# Refining a minibinder against RsmD

The target is the 16S rRNA (guanine(966)-N(2))-methyltransferase RsmD from Myxococcota.

Target sequence: MRITGGKLRGQTLKAPEARGVRPSADRVREAVGSILAARDAFAGARVLDLFAGSGAYGFEALSRGASSVVAVDRLPLALQTIQSNARRLGVTIDTQRADLLGSPARSLAMLASYAPFDLVFVDPPYEEIEKLPSILDSFTEQGILQQGALLVVEGPSVKRPPDFEHLAPLRVYRYGDTQIALFVNEGKRKKDS

Starting binder sequence: MSDMVRWYIRQIERRLKRLKNAKGGERKKLLFLLKVLLKDFGDYLSGDDDEEENEEEDEEEIKEFKEYSKMVEELEEKEEE

Predicted starting complex, target first:
């Protein structure tokens, strides 16, 4: 797989050789890169790459002008691969091992030290997509996401996107069997009721 | 009604509920989000992304889309700048 745009365009990323790691398609990442670039979402962004795998979205963001990336995965081999890719490319990515769905409170505490984030990539195993609201709504409630932060959820085209309380859908794109749902953090509406 | 259409309707209704008590900048933001969401919903129903032909026979889904679109248009007309 490779970086599709920005100053690292064309550079190769190694994927972790671990069961259950699904590589994102270069075509899909290029489309996401173009969508976000049109929104001026990369320049200076503090990026969170959840279920990072090879870190492809995080590296794409750095290449396109993000200021920082925190890449999160529960698999040590994924994080080792991300650091190996970062070293080879001469860039820095912060890696954090976390089981976002199995240990959500611990994950929130760790992420709070890096918060807030402007741009979030979420590419979970497809069987876990329905569980995302349980953790990502907590992110918005706990100030992990900047007001107006953009969130990109990758999933299968045959499934509806997640129902979030505080993340509003902006657009759903389809690229064959892959769906990209773009959301914006609208924050909690406590004083509006 | 399909799961995707139900998802769009839930998103629209959630923002409409919040809009009832919203004022100023928040009201403008919610109306913008509703317009964006309705644009995407309409594109989904029309099959602009080469969706299946059975979408053309789902008149109830199109009726729901038109009702929500009209509702948001009326709310937009009443907004003061």
């Amino acid at each position: 797989m490779r970086i599709t745009g920005g100053k690292l365009r064309g550079q190769t990323l190694k994927a972790p050789e671990a069961r259950g790691v699904r590589p994102s398609a270069d075509r899909v990442r290029e489309a996401v890169g173009s969508i976000l670039a049109a929104r001026d979402a990369f320049a200076g962004a503090r990026v969170l790459d959840l279920f990072a795998g090879s870190g492809a979205y995080g590296f794409e963001a750095l290449s396109r002008g993000a200021s920082s990336v925190v890449a999160v995965d529960r698999l040590p081999l994924a994080l080792q691969t991300i650091q190996s890719n970062a070293r080879r490319l001469g860039v820095t990515i912060d890696t954090q091992r976390a089981d976002l769905l199995g240990s959500p409170a611990r994950s929130l505490a760790m992420l709070a030290s890096y918060a807030p984030f402007d741009l979030v990539f979420v590419d979970p195993p497809y069987e876990e997509i329905e569980k995302l609201p349980s953790i990502l709504d907590s992110f918005t409630e706990q100030g992990i996401l900047q007001q107006g932060a953009l969130l990109v959820v990758e999933g299968p085209s045959v499934k509806r996107p997640p129902d979030f309380e505080h993340l509003a859908p902006l657009r759903v794109y389809r690229y064959g069997d892959t769906q990209i749902a773009l959301f914006v953090n609208e924050g909690k509406r406590k004083k509006d009721s | 009604m399909s799961d995707m259409v139900r998802w769009y309707i839930r998103q629209i209704e959630r923002r409409l509920k919040r809009l009832k008590n919203a004022k100023g900048g928040e009201r403008k933001k919610l109306l913008f989000l509703l317009k964006v969401l309705l644009k995407d919903f309409g594109d989904y129903l029309s099959g602009d992304d080469d969706e299946e032909e059975n979408e053309e026979e789902d008149e109830e889904e199109i009726k729901e889309f038109k009702e929500y679109s009209k509702m948001v248009e009326e709310l937009e007309e009443k907004e003061e700048e």

All structures and binding effects described here are model predictions, and experiments might show something different.

## 1. Arg15 to Tyr

In the starting design, which served as the first template, Arg15 on the binder's first helix lay against target Ala168 and formed a salt bridge with target Glu186. Mutating it to tyrosine gave a lower predicted affinity.

The ring rested on target Ala168 and Pro169, but the salt bridge was gone, and binder Arg18 lost its hydrogen bond to the backbone of target Glu165. The added nonpolar contact apparently did not make up for the polar interactions given up.

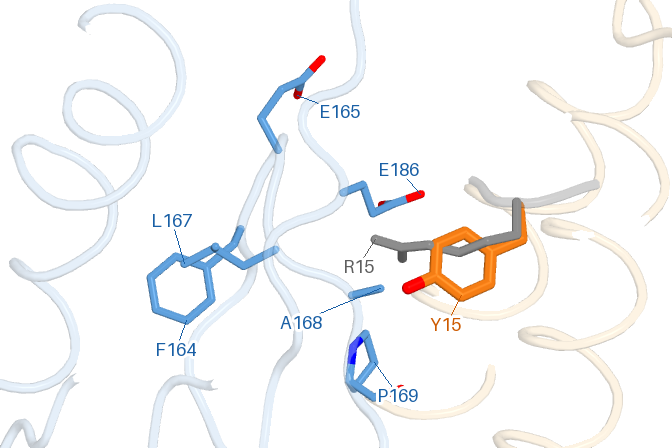
The Arg15 to Tyr mutation near target Ala168, Pro169 and Glu186, with the old side chain in gray, the new one in orange and target residues in blue. In every panel, a dashed line is a polar contact in that particular model; some don't hold up in repeat predictions, and the text doesn't count them.

## 2. Arg15 to Lys

The same binder arginine, with its contacts to target Ala168 and Glu186, was next replaced by lysine. Predicted affinity fell sharply.

The binder could no longer be placed reliably on the target, so there were no new contacts to interpret. Since lysine is also positive, charge alone seemed insufficient here. Arginine reaches farther and ends in a flat guanidinium group that can donate hydrogen bonds in several directions, which may have let it cover the alanine while engaging the glutamate.

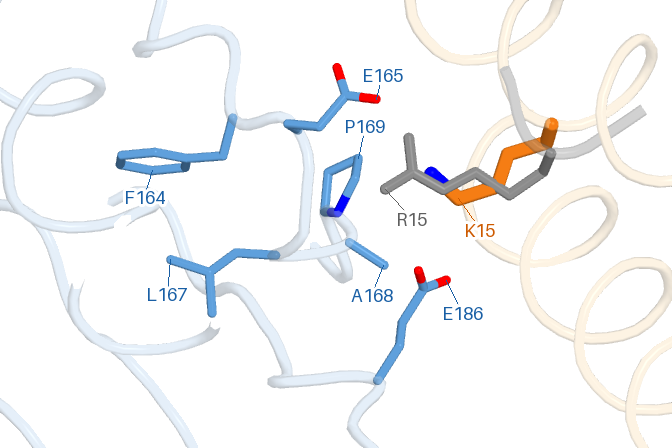
Arg15 to Lys, shown with target Leu167, Ala168, Pro169 and Glu186.

## 3. Leu37 to Tyr

Leu37, on the binder's second helix, sat against Pro169 in a strand of the target. With tyrosine in its place, predicted affinity was much lower.

No trustworthy bound arrangement emerged. Tyrosine is longer and more rigid than leucine and carries a polar hydroxyl, so it plausibly fitted poorly where a compact aliphatic side chain had met the proline ring.

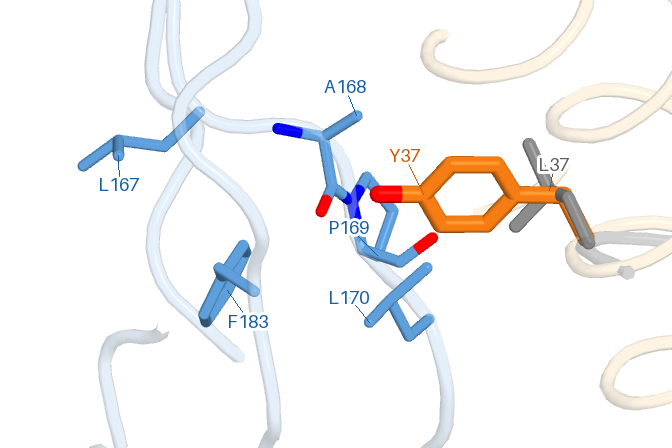
Leu37 to Tyr, with the variant laid onto the template's pose near target Ala168, Pro169 and Leu170.

## 4. Arg15 to His

This design put histidine in place of binder Arg15, the residue that touched target Ala168 and paired with target Glu186. The result was a steep fall in predicted affinity.

The modelled binding mode was again uncertain. Histidine is much shorter than arginine and mostly uncharged at neutral pH, making it an unlikely substitute in the salt bridge. Together with tyrosine and lysine, it suggested that the site depended on arginine's combination of reach, shape and charge.

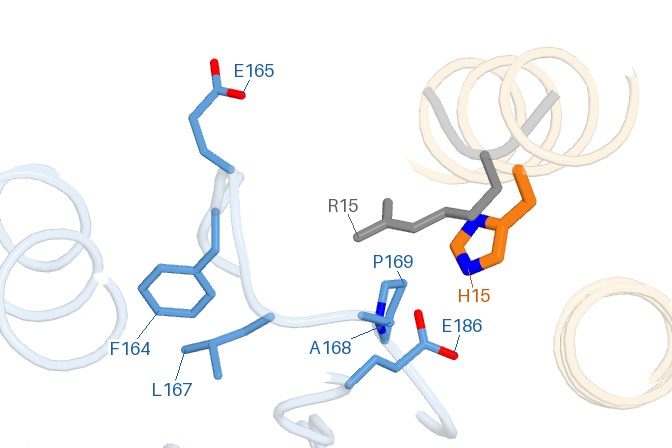
Arg15 to His, with target Ala168 and Glu186 among the surrounding residues.

## 5. Asp40 to Ser

Asp40, on the binder's second helix, leaned on target Arg171, formed a salt bridge with it and hydrogen-bonded to the backbone of target Val172. When it was mutated to serine, predicted affinity rose, and this design became the template.

Ser40 kept both the contact with Arg171 and the backbone hydrogen bond. Binder Asp43 took over the salt bridge, and binder Tyr44 settled against target Arg174, although binder Arg18 lost its bond to the target's Glu165 backbone. A small, neutral side chain may have been easier to accommodate beside the strand, because a carboxylate is costly to strip of water and a neighbor could supply the charge instead.

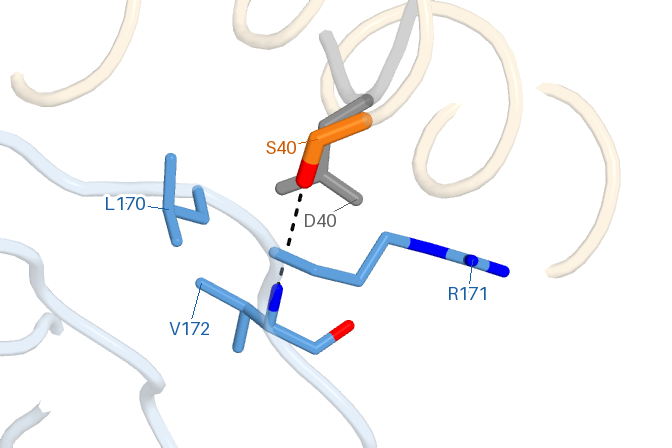
Asp40 to Ser beside target Leu170, Arg171 and Val172.

## 6. Glu26 to Arg

Glu26, on the binder's second helix, had paired with target Arg189 in the starting design but had no persistent target contact in the current template. Reversing its charge with arginine left predicted affinity about the same, and the template was kept.

Arg26 found no lasting partner either, which probably explained the indifference. Elsewhere, binder Arg14 gained a salt bridge with target Asp163 and binder Arg18 regained its bond to the target's Glu165 backbone, while binder Trp7 lost a hydrogen bond to Asp163. These shifts had no evident net effect.

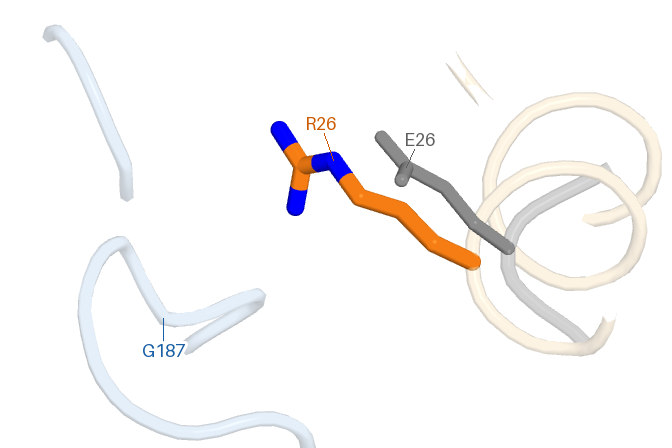
Glu26 to Arg, shown with target Gly187.

## 7. Ser40 to Phe

Binder Ser40, which touched target Arg171 and hydrogen-bonded to the backbone of target Val172, was changed to phenylalanine. Predicted affinity dropped a long way, so serine stayed.

The prediction gave no dependable picture of the complex. Phenylalanine has no side-chain group for the hydrogen bond that both aspartate and serine had made, and its ring may have held the helix away from the target's strand. The position appeared to suit something small and polar.

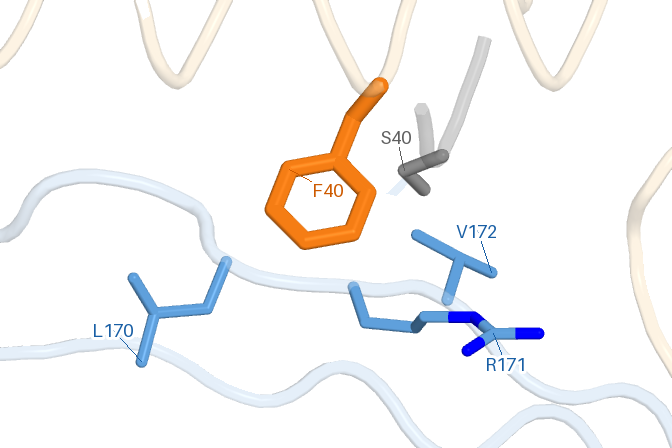
Ser40 to Phe next to target Leu170, Arg171 and Val172.

## 8. Arg10 to His

Arg10, on the binder's first helix, formed a salt bridge with target Asp163 but also lay close to the positive charge of target Arg160. Histidine at this position made no appreciable difference to predicted affinity and was not carried forward.

His10 only grazed Asp163. The mutation removed an attraction and a repulsion together, and the two may have roughly cancelled. A salt bridge can be worth little when a like charge sits beside it.

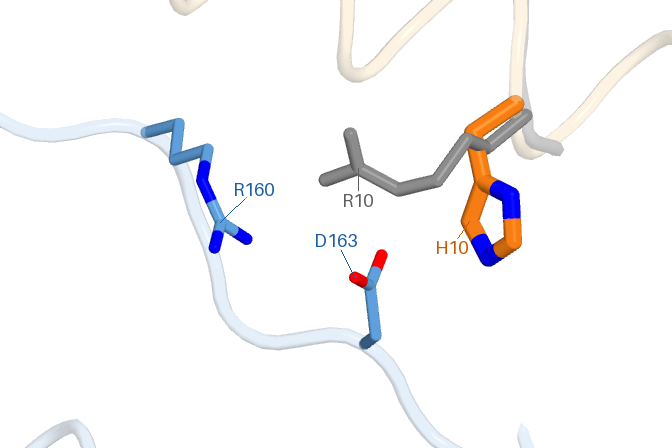
Arg10 to His near target Arg160 and Asp163.

## 9. Gln11 to Tyr

On the binder's first helix, Gln11 hydrogen-bonded to target Asp163 and rested on target Pro169. Its mutation to tyrosine left predicted affinity far lower than the template's.

Yet Tyr11 looked well connected, lying against Asp163 and Pro169 and hydrogen-bonding to the backbone of target Phe164 and Leu167. Binder Arg14 also gained a salt bridge with Asp163. However, neither position 11 nor binder Trp7 now hydrogen-bonded to that aspartate, and binder Leu33 lost contact with target Ala168. The bulky ring may have disturbed the seating of both helices, though the contacts did not fully explain so large a loss.

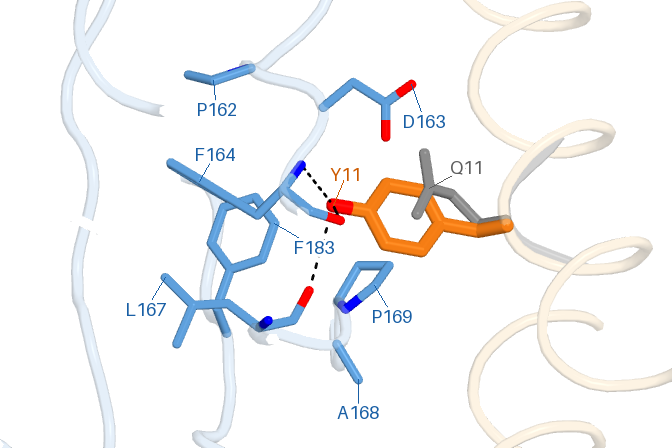
Gln11 to Tyr among target Asp163, Phe164, Leu167 and Pro169.

## 10. Arg15 to Tyr

Tyrosine was tried at binder position 15 in the template carrying Ser40, where Arg15 still lay on target Ala168 and paired with target Glu186. Predicted affinity fell, as it had in the starting background.

This time Tyr15 hydrogen-bonded to Glu186 as well as covering target Ala168 and Pro169. Even so, a neutral hydroxyl seemed a poorer partner for the glutamate than a charged guanidinium group.

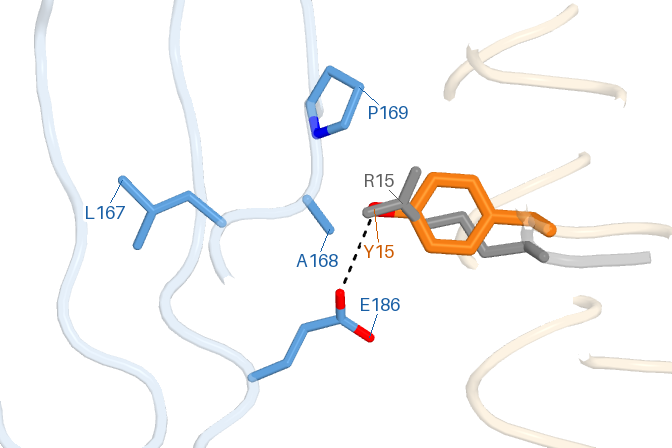
Arg15 to Tyr in the Ser40 template, with target Leu167, Ala168, Pro169 and Glu186.

## 11. Arg14 to Gln

Arg14, on the binder's first helix, donated a hydrogen bond to the backbone of Phe164 in a target loop. With glutamine there, predicted affinity was essentially unchanged, and the template stood.

Gln14 made only glancing contact with target Phe164 and Glu165. The original bond probably contributed little, as is common when a long, flexible side chain can bond to water instead. Unlike the arginine next to it in the sequence, this one proved replaceable.

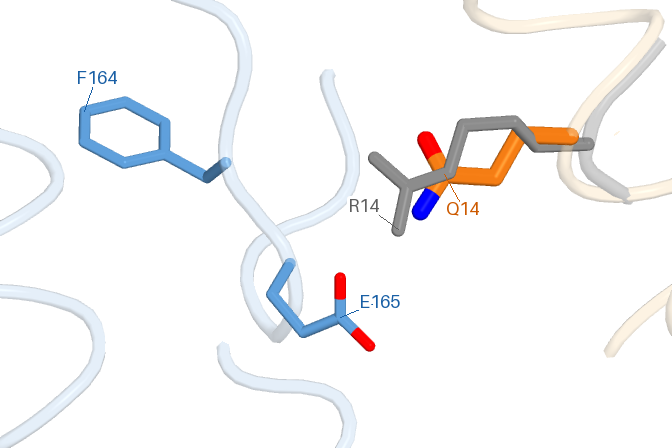
Arg14 to Gln alongside target Phe164 and Glu165.

## 12. Tyr44 to Asp

Tyr44, on the binder's second helix, lay against target Arg174. Exchanging it for aspartate lowered predicted affinity greatly.

The loss came even though Asp44 formed a salt bridge with Arg174. An aromatic ring offers arginine a broad surface and possibly a cation–π interaction, which an exposed ion pair may not match. Aspartate is also a poor helix former, and here it added negative charge to an already acidic stretch of the binder. Any of these effects could have contributed.

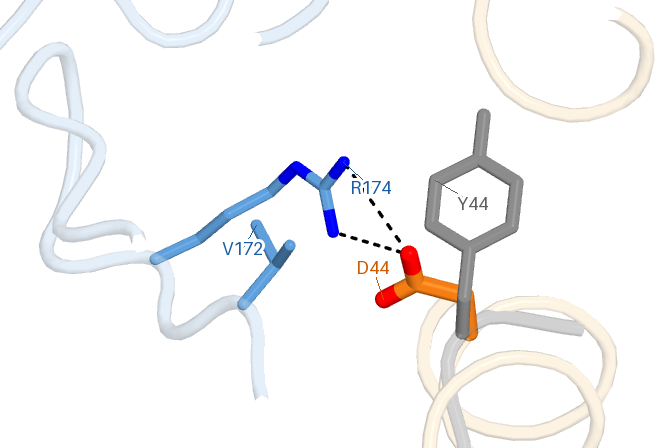
Tyr44 to Asp near target Val172 and Arg174.

## 13. Asp48 to Ser

Asp48, in the loop after the binder's second helix, had no regular partner on the target. Predicted affinity held steady when it was mutated to serine, and the mutation was not kept.

Ser48 likewise made no sustained contact. The position probably faced mostly solvent, where one small polar residue served about as well as another.

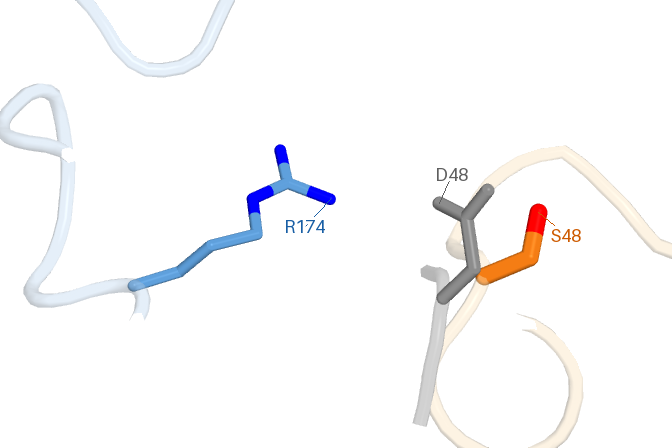
Asp48 to Ser, shown with target Arg174.

## 14. Arg10 to Glu

Binder Arg10, paired with target Asp163 and close to target Arg160, was given the opposite charge by mutation to glutamate. This design had a lower predicted affinity.

Glu10 formed a salt bridge with Arg160 but now sat near the like charge of Asp163. Binder Asp3 also paired with Arg160 and binder Arg14 with Asp163, while binder Trp7 lost its hydrogen bond to Asp163. Since histidine had been tolerated, losing the original salt bridge was unlikely to be the whole cause. More probably, a negative charge was unwelcome beside the target's aspartate.

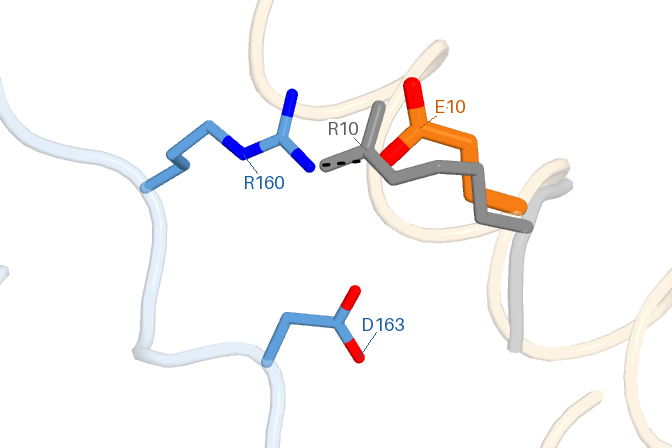
Arg10 to Glu with target Arg160 and Asp163.

## 15. Leu37 to Ile

Binder Leu37, the second-helix residue resting on target Pro169, was replaced by its isomer isoleucine. Predicted affinity was higher, and the mutation was carried forward.

Ile37 kept the contact with Pro169. Binder Arg15 gained a hydrogen bond to the backbone of target Leu167, while binder Trp7 lost its bond to target Asp163. Isoleucine branches closer to the backbone than leucine, and that shape may have let the helices sit more snugly without the bulk that tyrosine had brought.

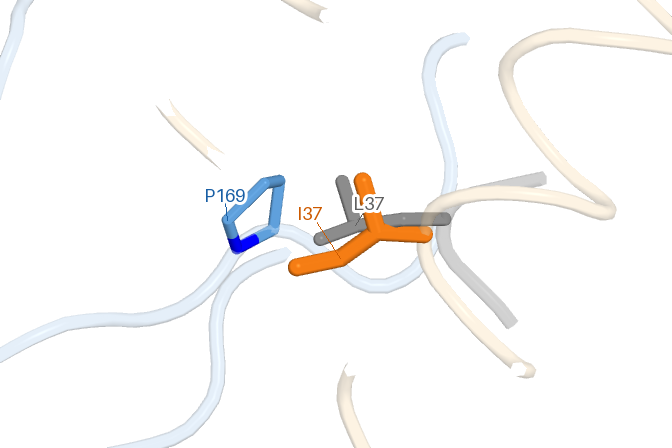
Leu37 to Ile against target Pro169.

## The final design

The best design combined Asp40 to Ser with Leu37 to Ile. Its predicted affinity was higher than the starting design's, and its interface was modelled with confidence.

Final binder sequence: MSDMVRWYIRQIERRLKRLKNAKGGERKKLLFLLKVILKSFGDYLSGDDDEEENEEEDEEEIKEFKEYSKMVEELEEKEEE

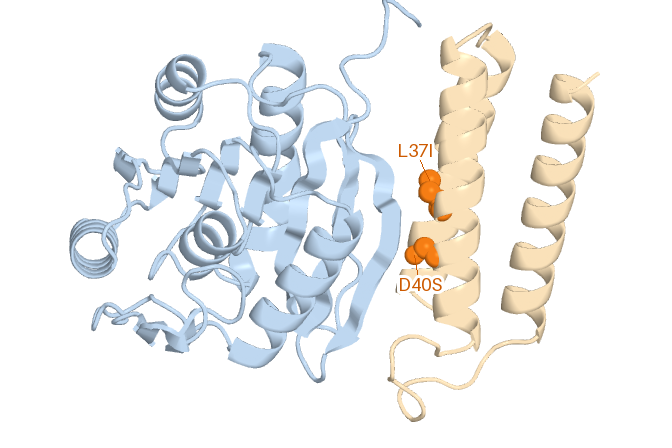
The whole final complex, with the target in pale blue, the binder in pale orange and the side chains that differ from the start as orange spheres.

## What the predictions favored for this target

The interface centered on the target's strand from Leu167 to Val172 and its loop from Arg160 to Phe164. Binder Trp7 lay against target Arg160, Pro161, Pro169, Val172 and Phe183 and hydrogen-bonded to the loop's backbone, with binder Met4 alongside. On the second helix, binder Leu33 and Val36 covered target Ala168 and Leu170. These nonpolar residues were never mutated, so their importance was inferred from contacts alone.

Among the tested binder positions, the predictions favored a compact aliphatic residue at 37, with isoleucine the best tried against target Pro169. They favored glutamine over tyrosine at 11, and arginine over every alternative tried at 15, facing target Glu186. Position 40 did best with small, polar serine, and position 44 with tyrosine rather than aspartate. Neither Ser40 nor Tyr44 kept a steady contact in the final model, so the reasons for those preferences remained tentative. Target Arg171 was instead paired with binder Asp43 and Asp49.

Binder positions 14, 26 and 48 tolerated the mutations tried, and position 10 accepted histidine. The predictions argued against bulky rings at 11, 37 and 40, against a negative charge at 10, and against assuming that an added salt bridge or hydrogen bond would outweigh the fit it replaced.